A minibinder against a mycobacterial Ltp-like domain

The binder covered a largely helical, tyrosine-rich surface edged with charged and polar side chains. That surface belonged to the Ltp-like helix-turn-helix region of a putative host cell surface-exposed lipoprotein from Mycobacterium. All structures and binding outcomes here were computed, and none was measured.

Target: MGSIGNNNHTSSTSAKSGGTTATVAVAPPVAPTTTKSGFTPAQDNAIAKAKSYLAYTGFSKQGLIKQLEYDKFSTADATFAVEQIEATGGVDWNEQAVKKAKSYLSYSSFSKDGLINQLEYDGFTPSEAEYGANVAYGG

Starting 80-residue binder: DEEEIKIKNEKIKALLRDAYIKLEEIKESGKAKKYKNIVFNGGFIAKAILKEPNLTEEVIEEGKEVLEDFKEVAKIIQSQ

Folding the sequences together gives this model.
């Protein structure tokens, strides 16, 4: 029964504010809990929703962000999701313009210039809109 | 197989319900012109869904209703 213990550094917790800290205006927020992807649940859900949209119809980059904002994702999460898909090669905006152009032509008659204008209104860049209209209109 | 078809139809039904809810919110807001891209996209999504193979009759009927609702609102937007 050894009642004599080597004991140093017991129990004494002397964490003192060491000095004059300027009041930090805002403490850093605790990092959000991440999923297996390393993103927050909101980021993962925004990515999944964006991929779901891209599976069914064409979107411009800005149009997809706006669609996600309408779905109540924050601007930050919507932008993150679309840029993450873009950065990982999961979307080609020229091909999205083709998809969108084909959707419009299946719905109504357009002149090629009218189709380009509609695609630009949807947020495609001028070069994307021209590409999409040229391919969808036959070439 | 049957399990994959069931899962696909449940996902599509959820997408159609989401689209329907958005359209109803837009109609109640009175701001359909402001959200015309959302209205057009909803119609395009519903139309694309109806081209999917192996949809149940329930999902097909819901998709047709959603598509026609979006087209009706889109027509109103375009009439001005």
């Amino acid at each position: 029964m050894g009642s004599i213990g080597n004991n140093n550094h017991t129990s004494s917790t002397s964490a003192k504010s060491g000095g004059t800290t300027a009041t930090v205006a805002v403490a850093p927020p605790v990092a959000p809990t991440t999923t297996k992807s390393g993103f927050t649940p909101a980021q993962d859900n925004a990515i999944a929703k964006a991929k779901s949209y891209l599976a069914y119809t064409g979107f411009s980059k800005q149009g997809l962000i706006k669609q996600l904002e309408y779905d109540k994702f924050s601007t930050a999460d919507a932008t993150f999701a679309v840029e993450q898909i873009e950065a990982t090669g999961g979307v080609d905006w020229n091909e999205q313009a083709v998809k969108k152009a084909k959707s419009y032509l299946s719905y109504s008659s357009f002149s090629k210039d009218g189709l380009i204008n509609q695609l630009e209104y949807d947020g495609f860049t001028p070069s994307e809109a021209e590409y999409g209209a040229n391919v969808a209109y036959g070439g | 197989d049957e399990e994959e078809i069931k899962i696909k139809n449940e996902k599509i039904k959820a997408l159609l319900r989401d689209a329907y809810i958005k359209l109803e919110e837009i109609k109640e807001s009175g701001k359909a012109k402001k959200y015309k891209n959302i209205v057009f996209n909803g119609g395009f999504i519903a139309k694309a869904i109806l081209k999917e193979p192996n949809l149940t009759e329930e999902v097909i009927e819901e998709g047709k209703e959603v598509l026609e609702d979006f087209k009706e609102v889109a027509k109103i937007i375009q009439s001005q």

Each mutant was made from the best design up to that point, called the parent. Mutations always refer to the binder.

The first mutant was Leu15Tyr + Lys22Asn + Ile38Tyr. Leu15 had rested on target Tyr56 and Ile38 on target Gln67 and Tyr70, while Lys22 hydrogen-bonded to target Tyr53, lay against Tyr70 and paired with Asp71. In the modelled complex, the mutant bound far less favorably than the parent. Tyr38 kept its neighbors, but Tyr15 left Tyr56, and the short, neutral Asn22 lost the lysine's polar bonds, a plausible part of the cost.

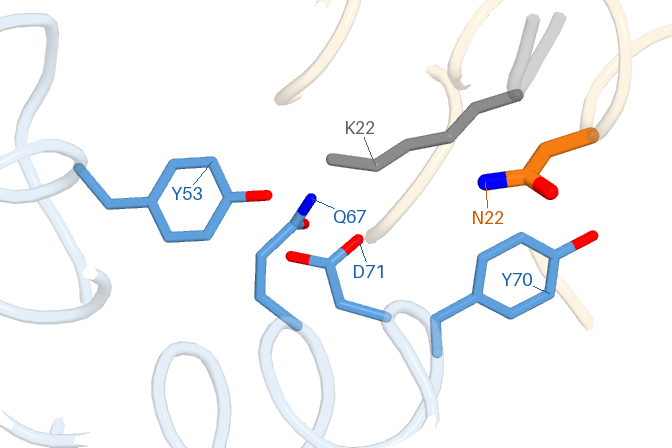
Lys22Asn beside target Tyr53, Tyr70 and Asp71, with the old side chain gray, the new one orange and target residues blue. Throughout, dashed lines are the polar contacts of just the one model drawn; some don't hold up in repeat predictions, and the text doesn't count them.

Next came Ala48Ile + Glu52Asn + Ala74Thr. Ala48 and the loop residue Glu52 had touched target Tyr56, and Ala74 had grazed target Tyr107. Together the mutations were predicted to disfavor binding. Ile48 stayed on Tyr56, but Asn52 disengaged and binder Asp18 lost its salt bridge to target Lys49, either of which may have mattered.

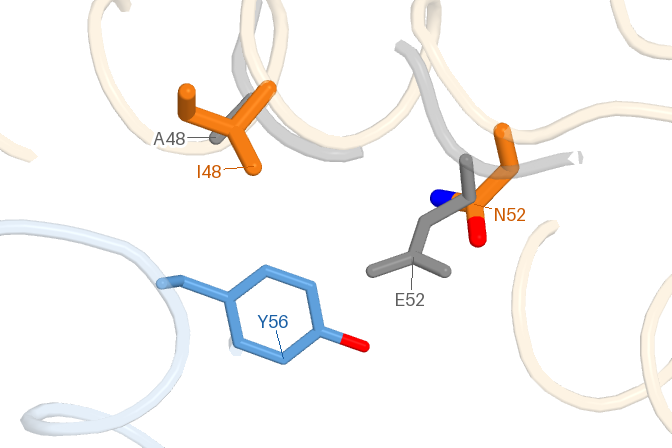
Ala48Ile and Glu52Asn near target Tyr56.

Ile12Asn + Ile45Leu + Ala48Leu changed three neighbors of target Tyr56: Ile12 had skimmed it, Ala48 sat on it, and Ile45 contacted it along with Tyr53 and Thr57. The calculation placed this mutant far below the parent. Asn12 gained a hydrogen bond to Tyr56, but Leu48 now reached target Thr57 while Leu45 and binder Phe44 lost it, suggesting disturbed packing.

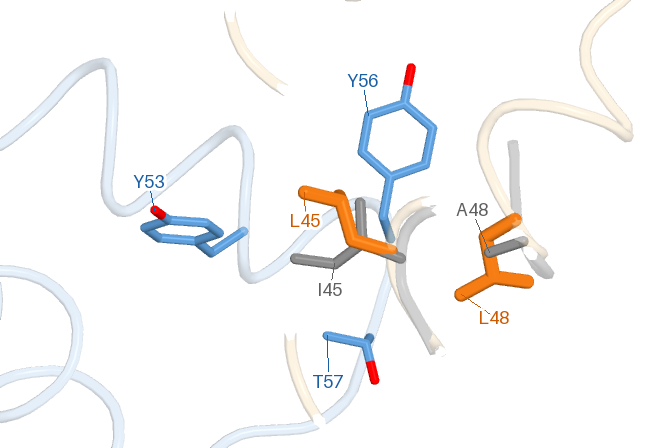
Ile45Leu and Ala48Leu with target Tyr53, Tyr56 and Thr57.

In Leu15Ile + Phe44Asp + Ile45Met, Leu15 and Ile45 were replaced along with Phe44, which had nestled among target Thr57, Lys100, Ser103, Tyr104 and Tyr107. The binder was predicted to bind much worse. Asp44 formed a salt bridge with Lys100 and hydrogen bonds to Ser103 and Tyr107, while Met45 hardly reached the target. Polar bonds apparently could not make up for lost nonpolar packing.

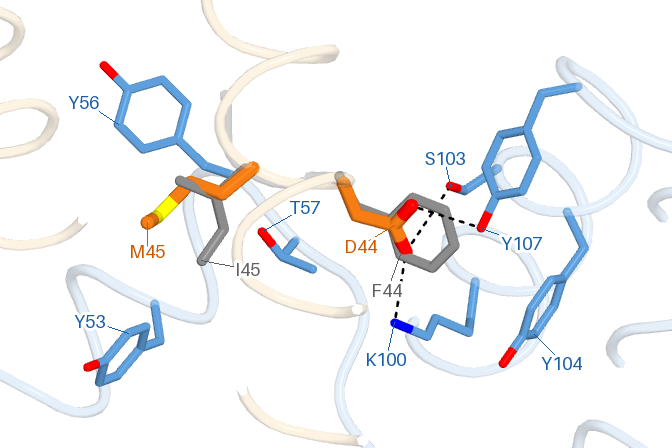
Phe44Asp and Ile45Met with target Tyr53, Tyr56, Thr57, Lys100, Tyr104 and Tyr107.

Leu15Thr + Lys33Leu altered the helix 1 leucine on target Tyr56 and a loop lysine with no lasting target contact. The model made this a tighter partner, and it became the parent. Neither new residue held a steady contact, and binder Glu52 slipped off Tyr56, so the contacts did not explain the gain.

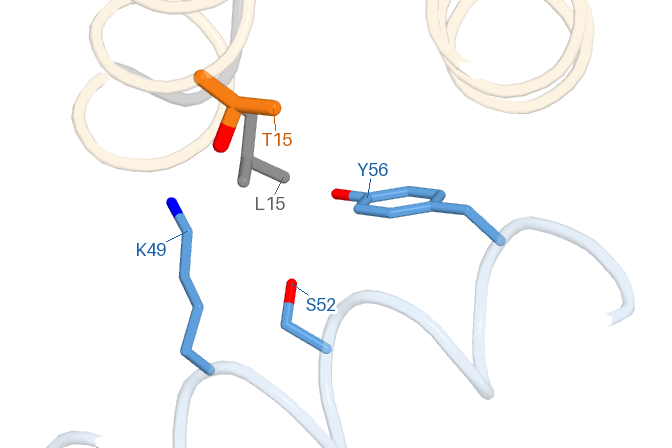
Leu15Thr near target Lys49, Ser52 and Tyr56.

Ala48Leu + Leu67Lys replaced the alanine on target Tyr56 and a helix 3 leucine that had brushed target Tyr107. The binder came out much less sticky in the prediction. Leu48 still met Tyr56, and Lys67 made no stable contact. Crowding at 48, or a new charge unsettling the binder's own packing, could have been responsible.

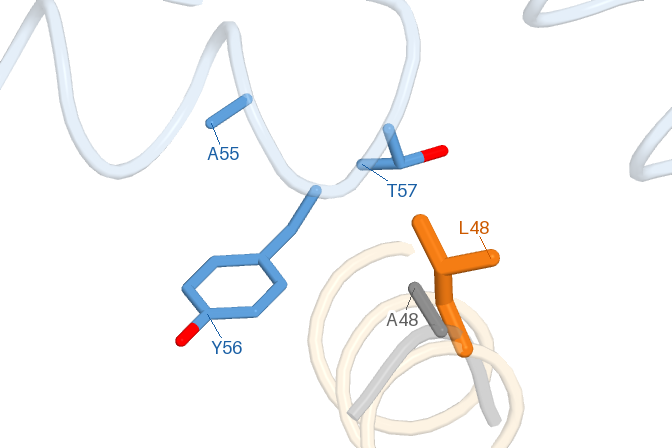
Ala48Leu beside target Ala55, Tyr56 and Thr57.

Ile12Met + Glu24Lys + Lys47Phe followed. Ile12 had only grazed target Tyr56, Glu24 had no steady contact, and Lys47 had hydrogen-bonded to target Ser106. In the computed complex this mutant bound more favorably, and it became the parent. Phe47 gave up the hydrogen bond and Lys24 stayed clear, but Met12 and Thr15 now lay on Tyr56, and binder Phe40 and Phe70 on target Tyr107. Better cover of these tyrosines probably outweighed the contacts lost by binder Lys36 and Lys71, though no single mutation could be credited.

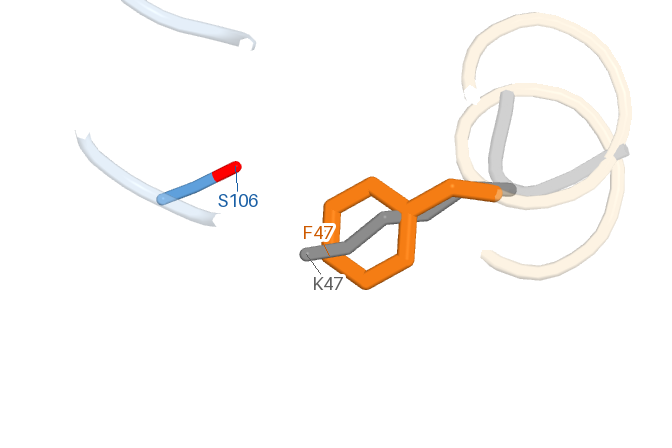
Lys47Phe next to target Ser106.

Asn41Thr + Phe44Met + Ile49Leu changed three helix 2 residues. Asn41 had touched target Phe59 and hydrogen-bonded to Gln67 and Lys100, Phe44 had filled its site beside target Tyr107, and Ile49 had leaned on target Tyr56. The combination appeared, by prediction, strongly unfavorable. Thr41 lost the Gln67 bond, and Met44 lost Tyr107, as did binder Phe40 and Phe70. That aromatic cluster may have depended on the ring at 44.

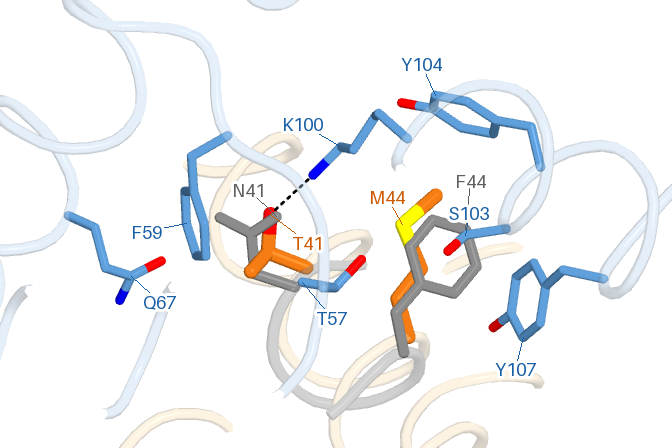
Phe44Met and Asn41Thr among target Phe59, Gln67, Lys100, Tyr104 and Tyr107.

Lys11Arg + Lys22Met + Ile38Arg replaced a lysine skimming target Tyr56, the lysine bonded to target Tyr53 and Asp71, and the isoleucine on target Gln67 and Tyr70. Its computed binding fell far below the parent's. Met22 and Arg38 retained only Tyr70, and binder Asn41 lost its bond to Gln67. As with asparagine, a neutral residue at 22 could not pair with Asp71, which likely contributed.

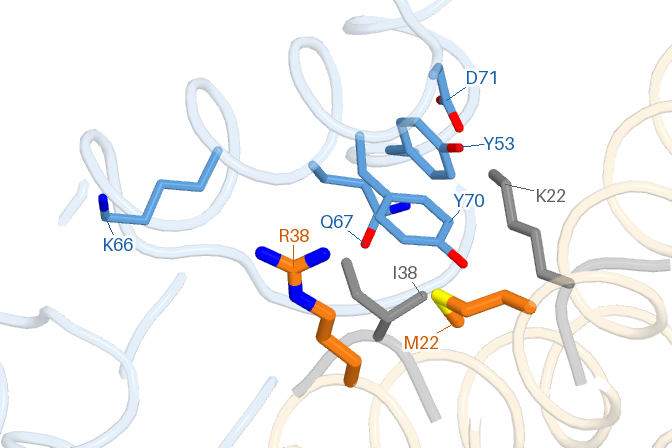
Lys22Met and Ile38Arg with target Tyr53, Gln67, Tyr70 and Asp71.

In Lys36Gln + Ile45Trp, the original lysine had been at the fringe of target Gln118 and Tyr121, and the isoleucine on target Tyr53, Tyr56 and Thr57. Predicted binding was much worse. Gln36 hydrogen-bonded to Tyr121, and Trp45 reached target Phe59 and Gln67 but left Tyr56. Binder Phe44 also lost Thr57, so the indole may have been too bulky.

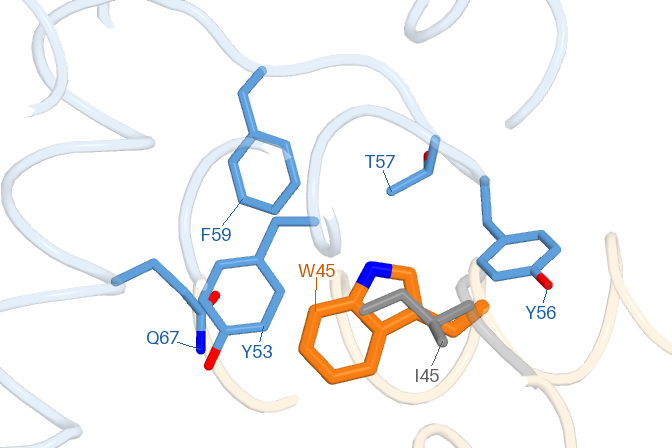
Ile45Trp among target Tyr53, Tyr56, Thr57, Phe59 and Gln67.

Tyr35Met + Ala48Lys exchanged residues lying on target Tyr70 and Tyr56, respectively. The result was modelled as a looser partner. Both replacements kept those contacts, leaving the cause unclear.

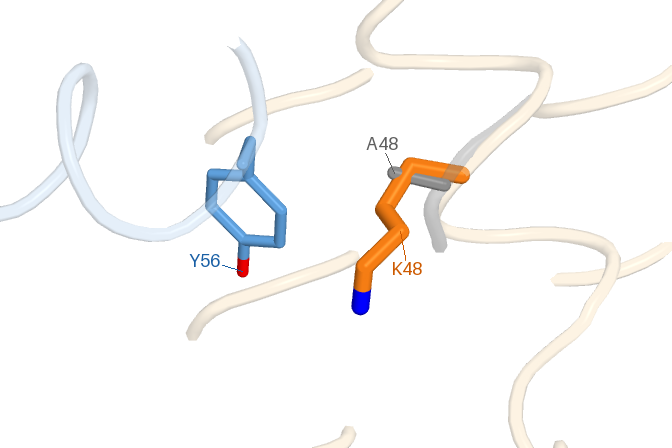
Ala48Lys against target Tyr56.

Phe44Leu + Ala48Ser changed the ring beside target Tyr104 and Tyr107 and the methyl group on target Tyr56. The binder was predicted to be far less sticky. Ser48 hydrogen-bonded to the Tyr56 backbone, but Leu44 and binder Phe40 both lost Tyr107, and the Asp18 salt bridge to target Lys49 disappeared. Like methionine, leucine seemed an incomplete substitute for the ring.

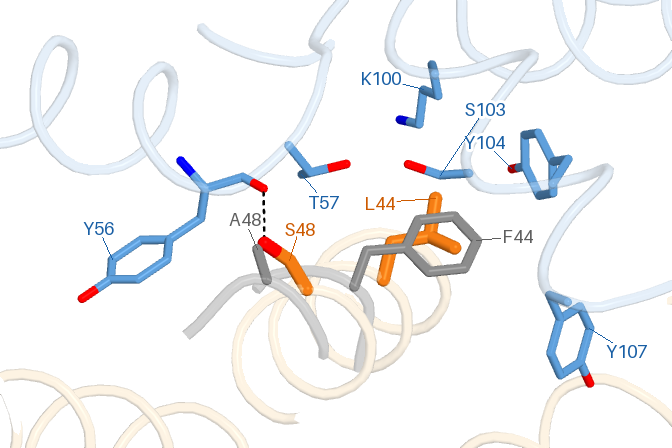
Phe44Leu and Ala48Ser with target Tyr56, Thr57, Lys100, Tyr104 and Tyr107.

Ala48Arg + Ile49Thr replaced two adjacent residues on target Tyr56. In the model, this mutant bound less favorably than the parent. Arg48 remained against the ring while Thr49 scarcely reached it, perhaps leaving it with poorer nonpolar cover.

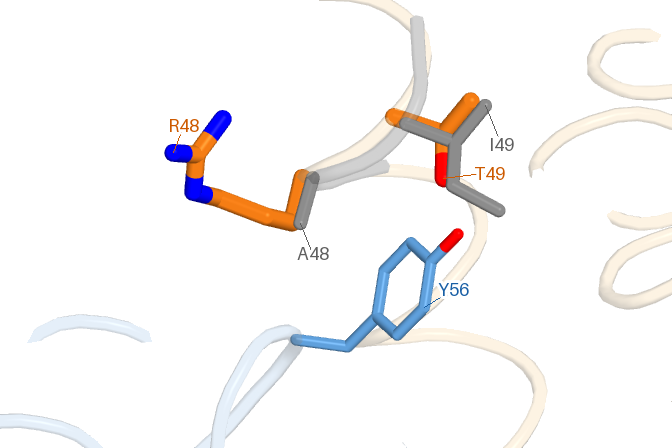
Ala48Arg and Ile49Thr beside target Tyr56.

Lys36Val + Phe44Ser removed the lysine skirting target Tyr121 and the phenylalanine between target Thr57 and Tyr107. The pair was computed to disfavor binding strongly. Val36 settled on Tyr121, and Ser44 hydrogen-bonded to target Ser103 and Tyr107 but lost Lys100 and Tyr104. As with aspartate, a small polar group probably left the site underfilled.

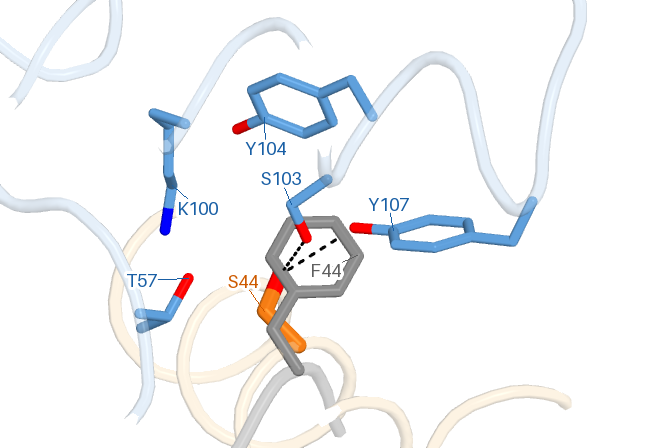
Phe44Ser among target Thr57, Lys100, Ser103, Tyr104 and Tyr107.

Asn41Trp + Phe70Tyr altered the asparagine bonded to target Gln67 and Lys100 and the helix 3 ring on target Tyr107. The prediction put it far below the parent. No reliable binding arrangement emerged, so its contacts could not be read. Tryptophan may simply not have fitted where the small amide had been.

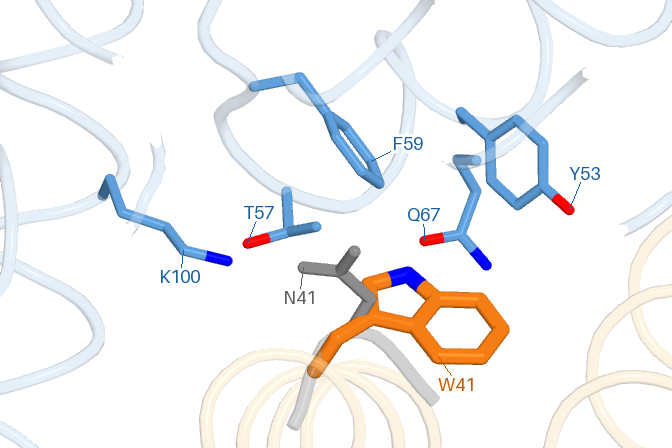
Asn41Trp near target Phe59, Gln67 and Lys100.

In Ile38Tyr + Ile45Val, the first isoleucine had touched target Gln67 and Tyr70, and the second target Tyr53, Tyr56 and Thr57. The mutant was expected to bind much worse. Tyr38 kept its partners, but Val45 lost Thr57, binder Met12 and Thr15 left Tyr56, and binder Lys22 lost its bond to Tyr53. The changed side-chain sizes may have shifted how helix 1 sat.

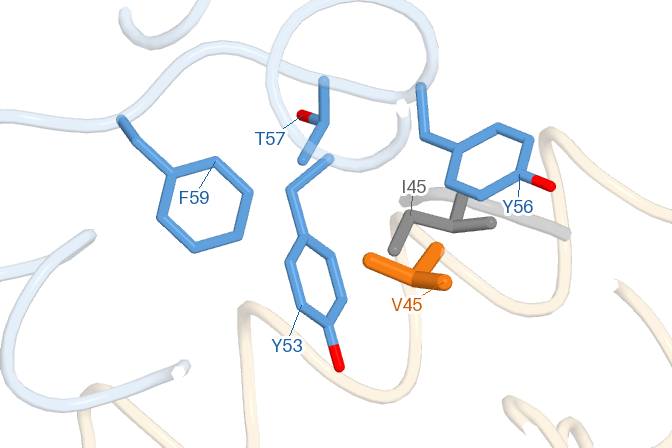
Ile45Val with target Tyr53, Tyr56, Thr57 and Phe59.

Thr15Lys + Asp18Glu + Phe44Tyr changed the threonine on target Tyr56, the aspartate paired with target Lys49 and close to Asp71, and the phenylalanine among target Lys100, Tyr104 and Tyr107. It was predicted to be a far looser partner, and its placement on the target was too uncertain to interpret. The added hydroxyl at 44 might have lacked room, or Lys15 might have been repelled by Lys49.

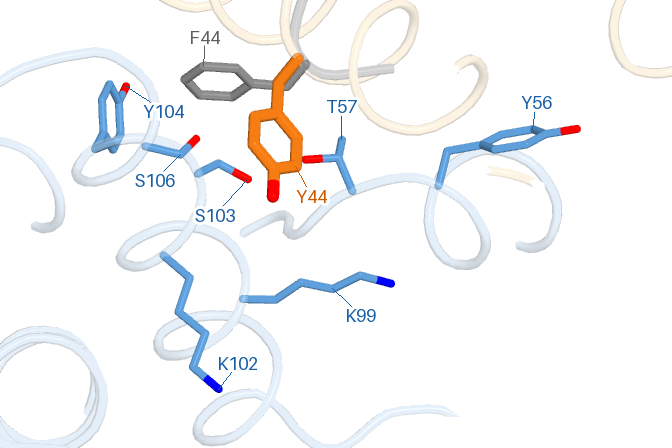
Phe44Tyr laid onto the earlier design's pose, near target Tyr56, Thr57, Ser103 and Tyr104.

The best design overall carried Ile12Met + Leu15Thr + Glu24Lys + Lys33Leu + Lys47Phe. It was predicted to bind far better than the starting binder, with a confidently modelled interface.

Final binder: DEEEIKIKNEKMKATLRDAYIKLKEIKESGKALKYKNIVFNGGFIAFAILKEPNLTEEVIEEGKEVLEDFKEVAKIIQSQ

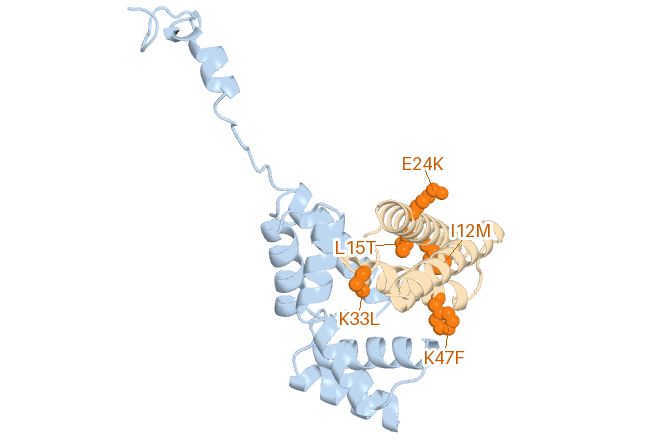
The whole final complex, with the target pale blue, the binder pale orange and side chains that differ from the start as orange spheres.

Because mutations always came in groups, each preference was an inference. The predictions favored keeping the center of binder helix 2 intact: phenylalanine at 44 against target Lys100, Tyr104 and Tyr107, isoleucine at 45 on target Tyr53, Tyr56 and Thr57, and asparagine at 41 bonding to target Gln67 and Lys100. They also favored largely nonpolar cover for the tyrosines, with binder Met12, Thr15, a small Ala48 and Ile49 on target Tyr56, binder Ile26, Tyr35 and Ile38 on target Tyr70, and binder Phe40 and Phe70 on target Tyr107. The favored charges were binder Lys22 opposite target Asp71 and binder Asp18 opposite target Lys49.

The predictions argued against enlarging binder positions 38, 41 or 48, reshaping 45, neutralizing 22, or trading the ring at 44 for aliphatic packing or polar bonds. Both predicted gains came from changes around the edge of the interface that left its center alone.